Designing a minibinder for a Staphylococcus aureus YbhB/YbcL protein

The target is the YbhB/YbcL family Raf kinase inhibitor-like protein from Staphylococcus aureus.

Target sequence: MKINTEFKGNNIPYEYAAGADISDLINGNPIKSFPFEITELPKDTKYLAWSLIDYDAIPVCGFAWIHWSVANVSITGDSISIKADLSRTKGDYVQGKNSFTSGLLAEDFSEIENHYVGPTPPDKDHQYELTAVSYTHL

Starting binder: MSESERFFREGLKESLKIMFSEDFEAPEDVKEIFRNKIKEKKEEYKGYMETALKRYLELGGKPKF

Computed backbone of the complex, before any changes:
């Protein structure tokens, strides 16, 4: 299984992050998800799940920052192209909560807790890890 | 260092609680793969317990990523 992104090194393209268009912001937070492709999926794969997590948040706040989690995306071949803005597109897959839902935060972010939120790191680039899992059953 | 360790452990619990909320309706074996990844990365960073608490307090409980 190979994950193909438009990331340059560890950097998510600006349009899905700090440089997002104003129509793709909620309270200054980017909510348009980036596109990516997965190829060479195992034979008989039926479903895909993935997470986007900032583990470099751990030394800054004590916990990993979950930006996006998705599961049960249907697969009918050995590859899939995930289109831009999947996070706002209705489908039969599920999306989990992101770290903006956390009770450890001093603010309420309930408007953005159930979908992709793009990175806006305060002082330098963080490494964002996209982890994907293929499976055959629900 | 008990305060820093408790803070760090509460952060792991919070990440797992968020990742495995009822909305993330994946099979348990799939969830376990993600759970083990998060646990491994937290263990890798355990040397930052005191730094993490200090930074969190300096940010006033308002981290951004």
């Amino acid at each position: 299984m190979k994950i193909n992104t438009e990331f340059k090194g560890n950097n998510i393209p600006y349009e899905y992050a700090a440089g997002a268009d104003i129509s793709d912001l909620i309270n200054g937070n980017p909510i348009k998800s980036f596109p990516f492709e997965i190829t060479e999926l195992p034979k008989d794969t039926k479903y895909l799940a993935w997470s986007l997590i900032d583990y470099d948040a751990i030394p800054v706040c004590g916990f990993a920052w979950i930006h996006w989690s998705v599961a049960n995306v249907s697969i009918t071949g050995d590859s899939i192209s995930i289109k831009a803005d999947l996070s706002r597109t209705k489908g039969d897959y599920v999306q989990g909560k992101n770290s903006f839902t956390s009770g450890l935060l001093a603010e309420d972010f309930s408007e953005i807790e159930n979908h992709y939120v793009g990175p806006t790191p305060p002082d330098k680039d963080h490494q964002y890890e996209l982890t994907a899992v293929s499976y055959t059953h629900l | 260092m008990s305060e820093s360790e408790r803070f760090f452990r509460e952060g792991l619990k919070e990440s797992l609680k968020i990742m495995f909320s009822e909305d993330f309706e994946a099979p348990e074996d799939v969830k376990e793969i993600f759970r083990n990844k998060i646990k491994e990365k937290k263990e890798e960073y355990k040397g930052y317990m005191e730094t993490a608490l200090k930074r969190y307090l300096e940010l006033g409980g308002k981290p951004k990523f």

Structures and outcomes here are computed, not measured, with each swap's effect inferred from how a model scores the predicted interface.

Round 1. What happens with K to L at position 41, in the binder's second helix?

Prediction: The modelled interaction gets weaker, and the starting design remains the incumbent. Lysine lies against target Y55, whereas leucine finds no lasting partner, perhaps because it lacks the reach.

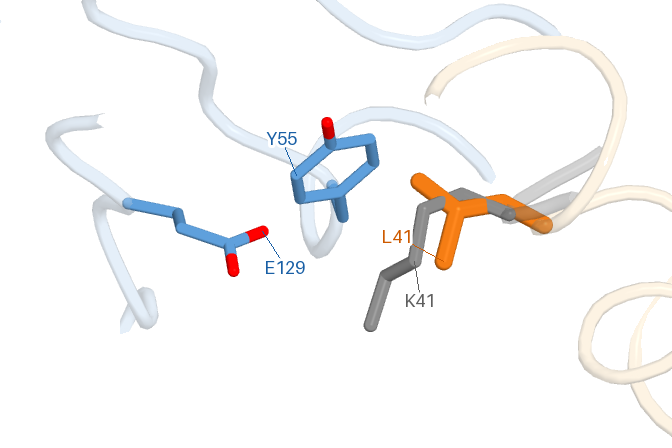
K to L at position 41, with the old side chain gray, the new one orange, and target Y55 and E129 blue. Here and below, any dashes link polar atoms that lie close in one sampled model; the text follows the consensus of the predictions, so the two can differ.

Round 2. What about K to I at position 37 with K to R at position 62?

Prediction: The pair is neutral and is not kept. In the second helix, I37 gives up a salt bridge to target E129 and only grazes target Y55. In the tail, arginine meets target A106 as lysine did.

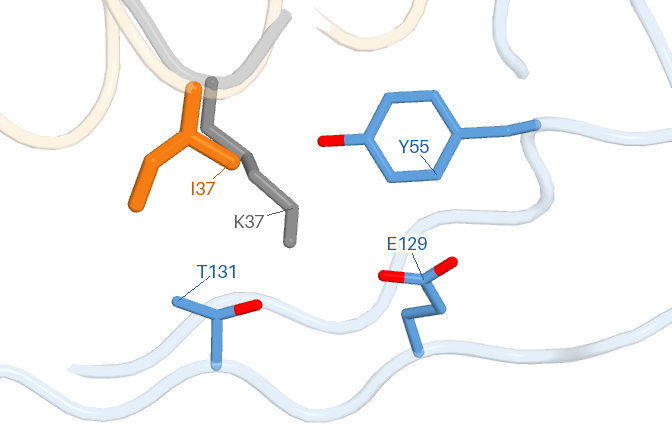
K to I at position 37, with target Y55, E129 and T131.

Round 3. How do S to D at position 15, M to F at position 19 and I to L at position 38 fare?

Prediction: They score level with the incumbent, which stays. D15 preserves a hydrogen bond to the backbone of target A64. The larger F19 adds target S51 and I53, while L38 loosens against I53, so gains and losses may cancel.

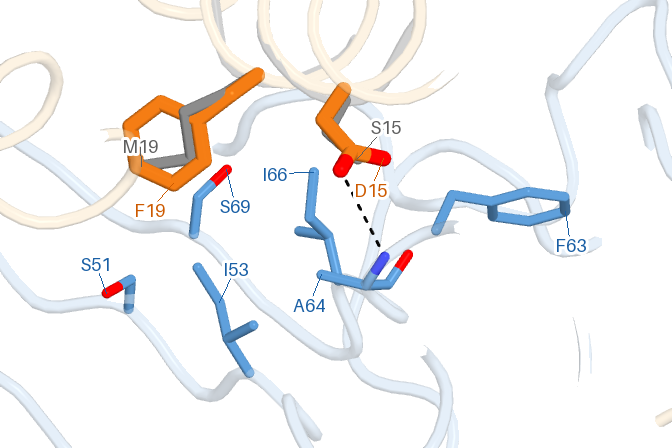
M to F at position 19 and S to D at position 15, with target S51, I53, A64 and I66.

Round 4. Does K to N at position 37 matter?

Prediction: The swap is neutral and is set aside. The salt bridge to target E129 again disappears without cost, suggesting that binder K37 contributes little.

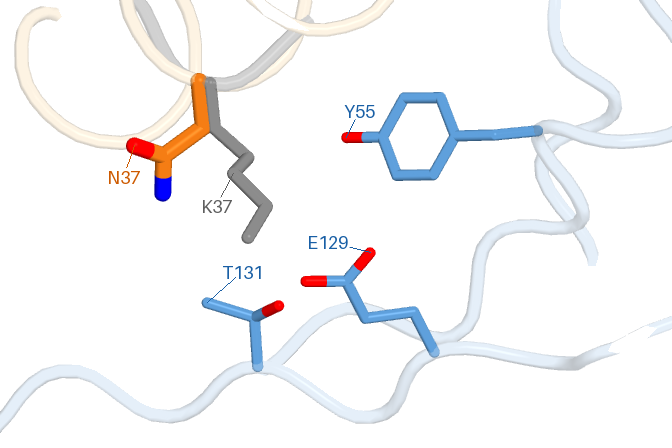
K to N at position 37, with target Y55, E129 and T131.

Round 5. What does A to I at position 52 do in the third helix?

Prediction: The score hardly moves, so alanine stays. Isoleucine covers target I58 as well as P59, but contacts elsewhere with target V60, C61 and A106 drop away, possibly offsetting the gain.

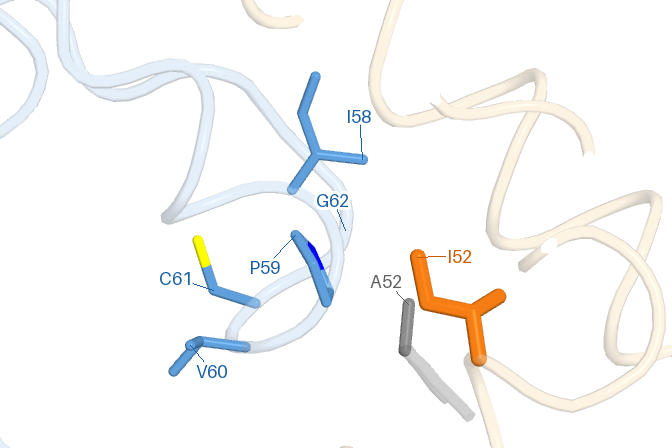
A to I at position 52, with target I58, P59 and V60.

Round 6. What follows from Y to L at position 45 and F to K at position 65?

Prediction: The variant scores below the incumbent. Leucine retains target I58 but loses Y55, P59 and the hydrogen bond to D56. At the binder's tip, lysine abandons the target pocket lined by A57, V60, C61, W65 and H126, whose largely nonpolar walls probably suit a ring better. Either swap could be responsible.

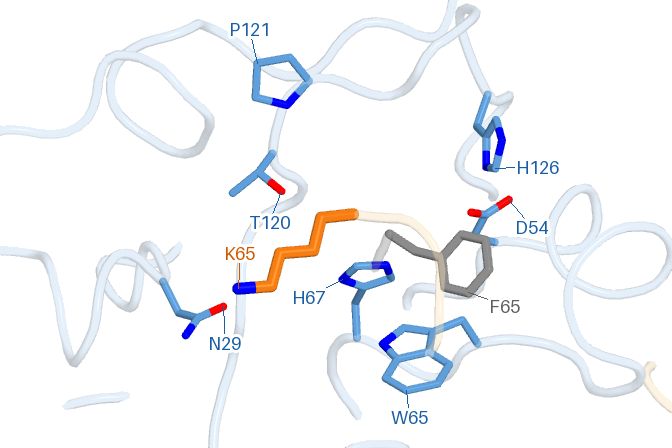
F to K at position 65, with target W65, T120 and H126.

Round 7. How does G to S at position 61, in the tail, compare?

Prediction: It is neutral, and glycine stays. Both residues merely brush the target loop around A106, and the added hydroxyl finds no steady partner.

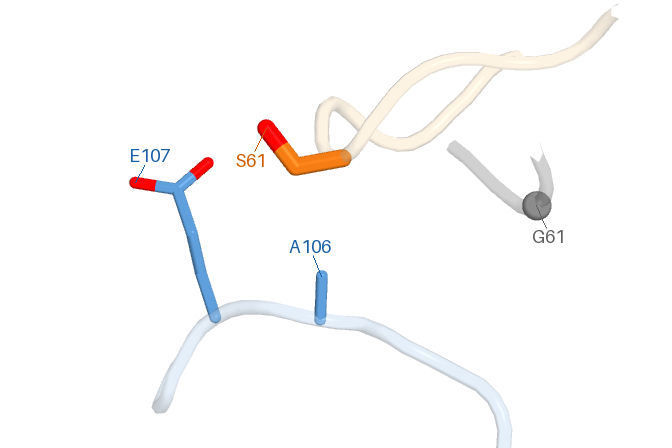
G to S at position 61, the old binder overlaid on the new pose, with target A106 and E107.

Round 8. What of P to Y at position 27, V to I at position 30 and F to W at position 34?

Prediction: The modelled interaction gets much weaker. Y27 loses proline's contacts with target Y135, H137 and L138, while I30 keeps valine's partners. W34 hydrogen-bonds to target S51 but leaves A49, T131 and V133. These target strands may accommodate extra bulk poorly, though no swap is isolated.

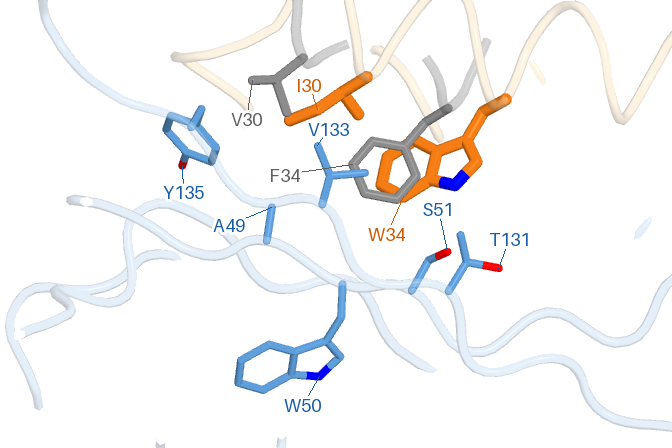
F to W at position 34 and V to I at position 30, with target S51, V133 and Y135.

Round 9. And F to H at position 34, K to R at position 41 and G to Q at position 61?

Prediction: Together they are neutral and are not adopted. Histidine's compact ring keeps most of phenylalanine's partners and hydrogen-bonds to target S51. R41 gains a salt bridge to target E129, Q61 stays peripheral, and binder D23 loses its bridge to target K97.

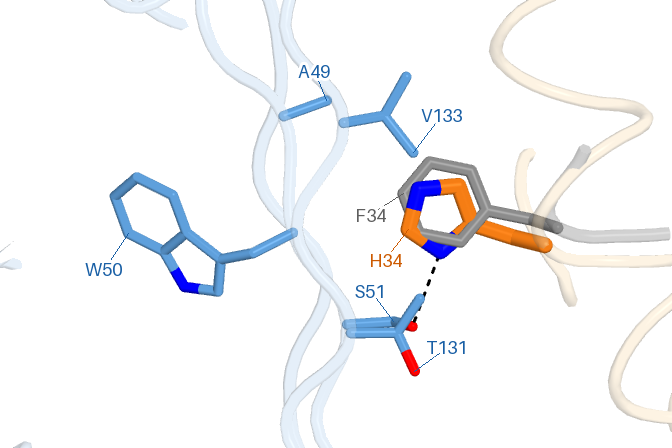
F to H at position 34, with target W50, S51, T131 and V133.

Round 10. What comes of two loop swaps, E to K at position 25 and P to F at position 63?

Prediction: This design scores far above the incumbent and replaces it. The contacts do not explain why. Position 25 keeps its backbone hydrogen bond to target N72, while binder F63 loses proline's contacts with target C61 and L105. Binder Y45 adds packing against target D56, but binder F65 now has no stable partner.

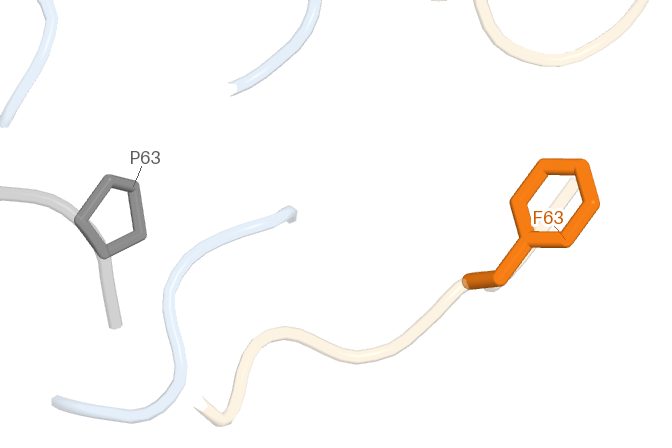
P to F at position 63, the old binder overlaid on the new pose, with no target residue near enough to draw.

Round 11. With K25 and F63 in the binder, how do S to G at position 15 and F to L at position 65 fare?

Prediction: The result is inferior by the score. Leucine finds target W65, F100, L105 and F109, but glycine loses serine's hydrogen bond to target A64 and may also destabilize the first helix.

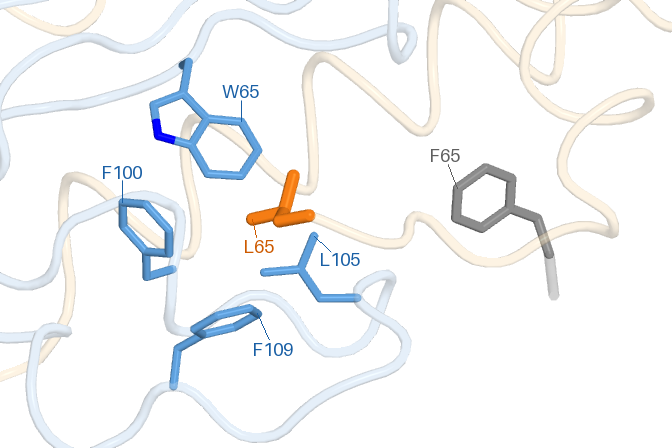
F to L at position 65, the old binder overlaid on the new pose, with target W65, F100, L105 and F109.

Round 12. What does V to Y at position 30 do in the second helix?

Prediction: It is strongly deleterious. Valine rests on target V133 and Y135, whereas tyrosine leaves Y135 and hydrogen-bonds to target S51. Distant contacts shift too, including a lost salt bridge to target K97, suggesting that the large ring displaces the binder.

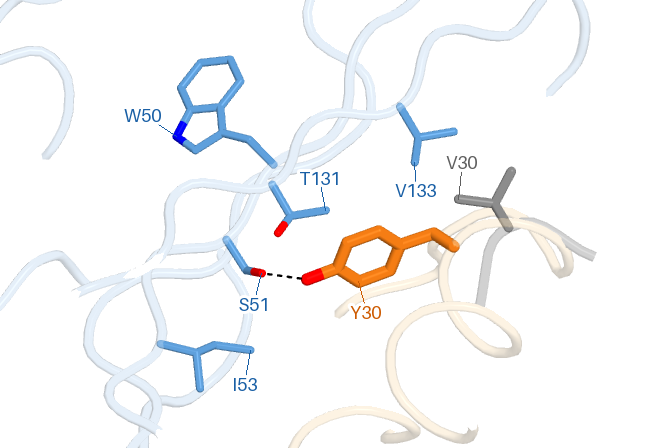
V to Y at position 30, the old binder overlaid on the new pose, with target S51 and V133.

Round 13. What about M to A at position 49, in the third helix?

Prediction: The modelled interaction gets stronger, giving a new incumbent. Neither residue steadily touches the target, so the effect is probably indirect. The tail settles differently: binder F63 meets target F63, binder K64 engages target N29 and W65, and binder F65 occupies its pocket again.

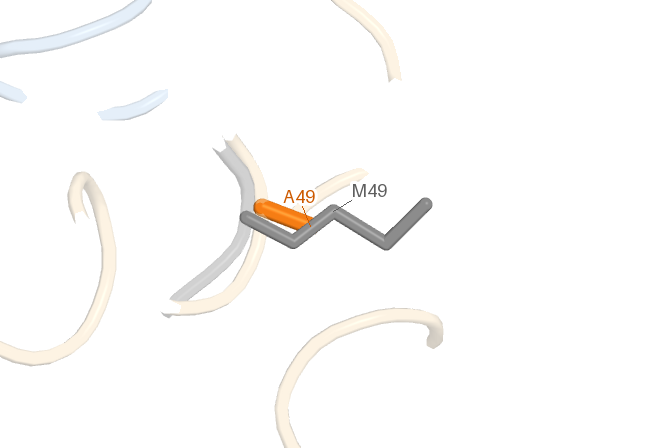
M to A at position 49, with no target residue near enough to draw.

Round 14. How do F to V at position 8, S to D at position 15 and V to T at position 30 compare?

Prediction: They score far below the incumbent. All three positions keep their partners, so the direct contacts explain little. Possible costs are a smaller side chain against target I58, a charge beside target F63 and a hydroxyl against target V133.

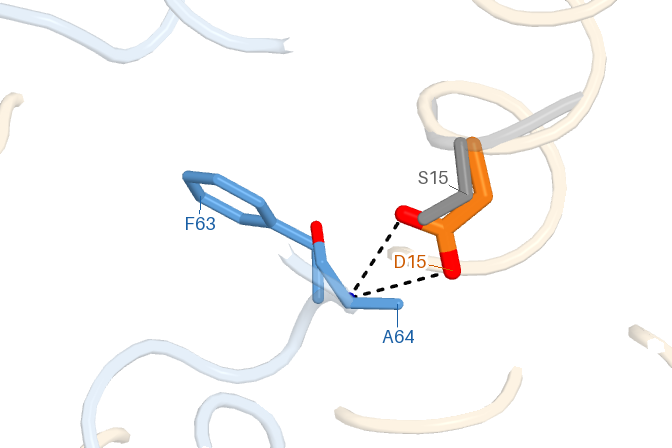
S to D at position 15, with target F63 and A64.

Round 15. What follows from F to V at position 7, A to Y at position 52 and F to Y at position 65?

Prediction: The combination is strongly deleterious. V7 lets go of target C61 and G62, which Y52 takes up in place of target P59. Y65 hydrogen-bonds to target D54 but loses the backbone bonds to target T120 and Y128, perhaps a poor exchange.

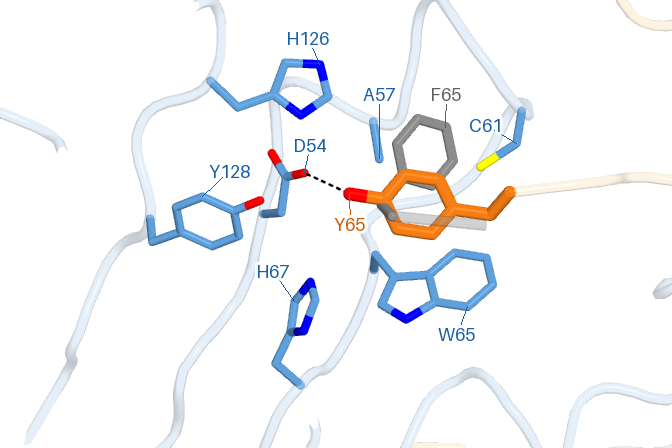
F to Y at position 65, the old binder overlaid on the new pose, with target D54, A57 and W65.

Round 16. What about F to L at position 24, F to W at position 34 and F to Y at position 65?

Prediction: The variant is far inferior by the score. L24 keeps its partners, but W34 again leaves target T131 and V133, and Y65 loses target V60, C61 and H126. Both larger rings fall under suspicion, though neither is tested alone.

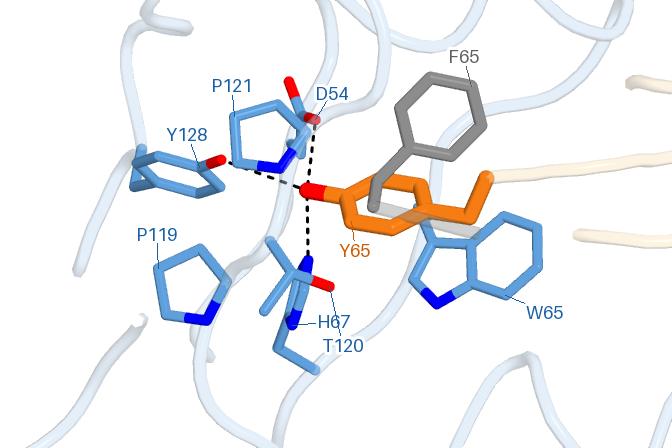
F to Y at position 65, with target D54, W65 and T120.

Round 17. What happens with F to G at position 7, G to F at position 61 and F to N at position 65?

Prediction: The modelled interaction becomes much weaker. G7 and N65 both disengage from the target. F61 reaches target C61, F63 and L104 but loses glycine's backbone bond to target A106. The added ring apparently cannot replace those removed.

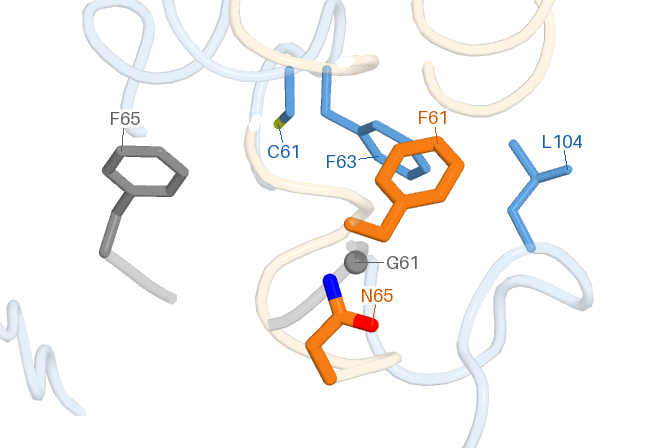
F to N at position 65 and G to F at position 61, the old binder overlaid on the new pose, with target C61, F63 and L104.

Round 18. How do Y to L at position 45 and F to W at position 65 fare?

Prediction: They score far below the incumbent. L45 again holds only target I58. Tryptophan keeps much of the pocket packing but loses the backbone bonds to target T120 and Y128, perhaps because its size shifts the chain end. Either loss could matter.

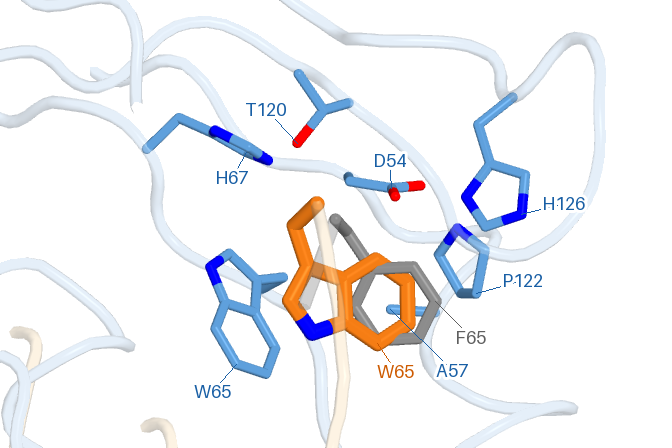
F to W at position 65, with target A57, W65, T120 and H126.

Round 19. What comes of K to R at position 41, K to T at position 42 and R to Y at position 55?

Prediction: The set is beneficial and is kept. R41 retains the incumbent's salt bridge to target E129 and now also packs against that residue. T42 keeps target I58 but loses a hydrogen bond to target G62, and binder Y55 still meets target V60. R41 also appears in neutral round 9, so it cannot claim the credit alone.

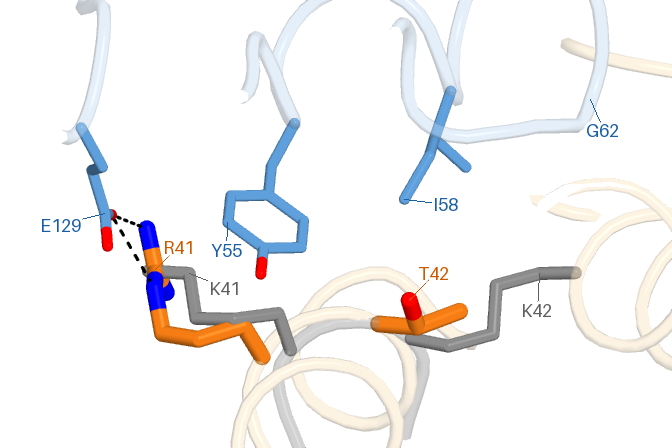
K to R at position 41 and K to T at position 42, with target Y55, I58, G62 and E129.

The best design comes from round 19, carries K25, R41, T42, A49, Y55 and F63, and scores far above the start, with a confidently predicted interface.

Final binder: MSESERFFREGLKESLKIMFSEDFKAPEDVKEIFRNKIKERTEEYKGYAETALKYYLELGGKFKF

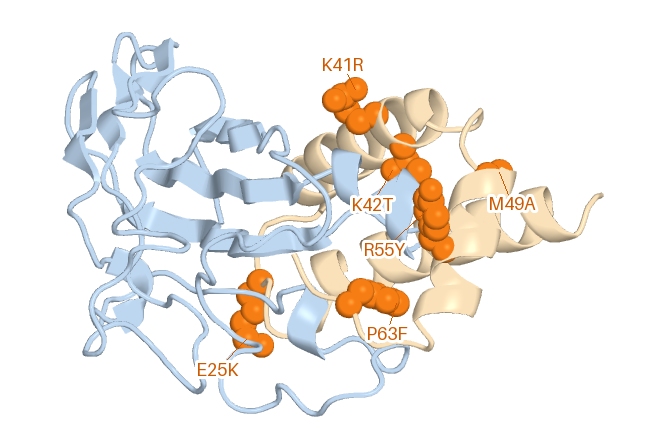
The final complex, with the target pale blue, the binder pale orange and side chains changed from the start as orange spheres.

The predictions favor a binder with closely fitted nonpolar side chains. Against the target strands bearing S51 and V133, that means a small valine at position 30 and phenylalanine at 34, with histidine tolerated there in one combination. Binder F7 covers target C61 and G62, while binder I18, F24 and P27 extend the packing. Binder Y45 offers both a ring for target P59 and a hydrogen bond to target D56, and binder F65 sits beside target W65 with its backbone bonded to target T120.

Among polar contacts, the predictions favor a long basic side chain at position 41, near target Y55 and E129, and a hydrogen-bonding one at 15, whereas the salt bridge from 37 appears dispensable. They also favor alanine at 49, away from the interface, and the binder pair K25 and F63. The clearest swaps to avoid are tyrosine at 30 and leucine at 41. Evidence from combined swaps also argues against tryptophan at 34, leucine at 45, shrinking binder F7 and replacing binder F65.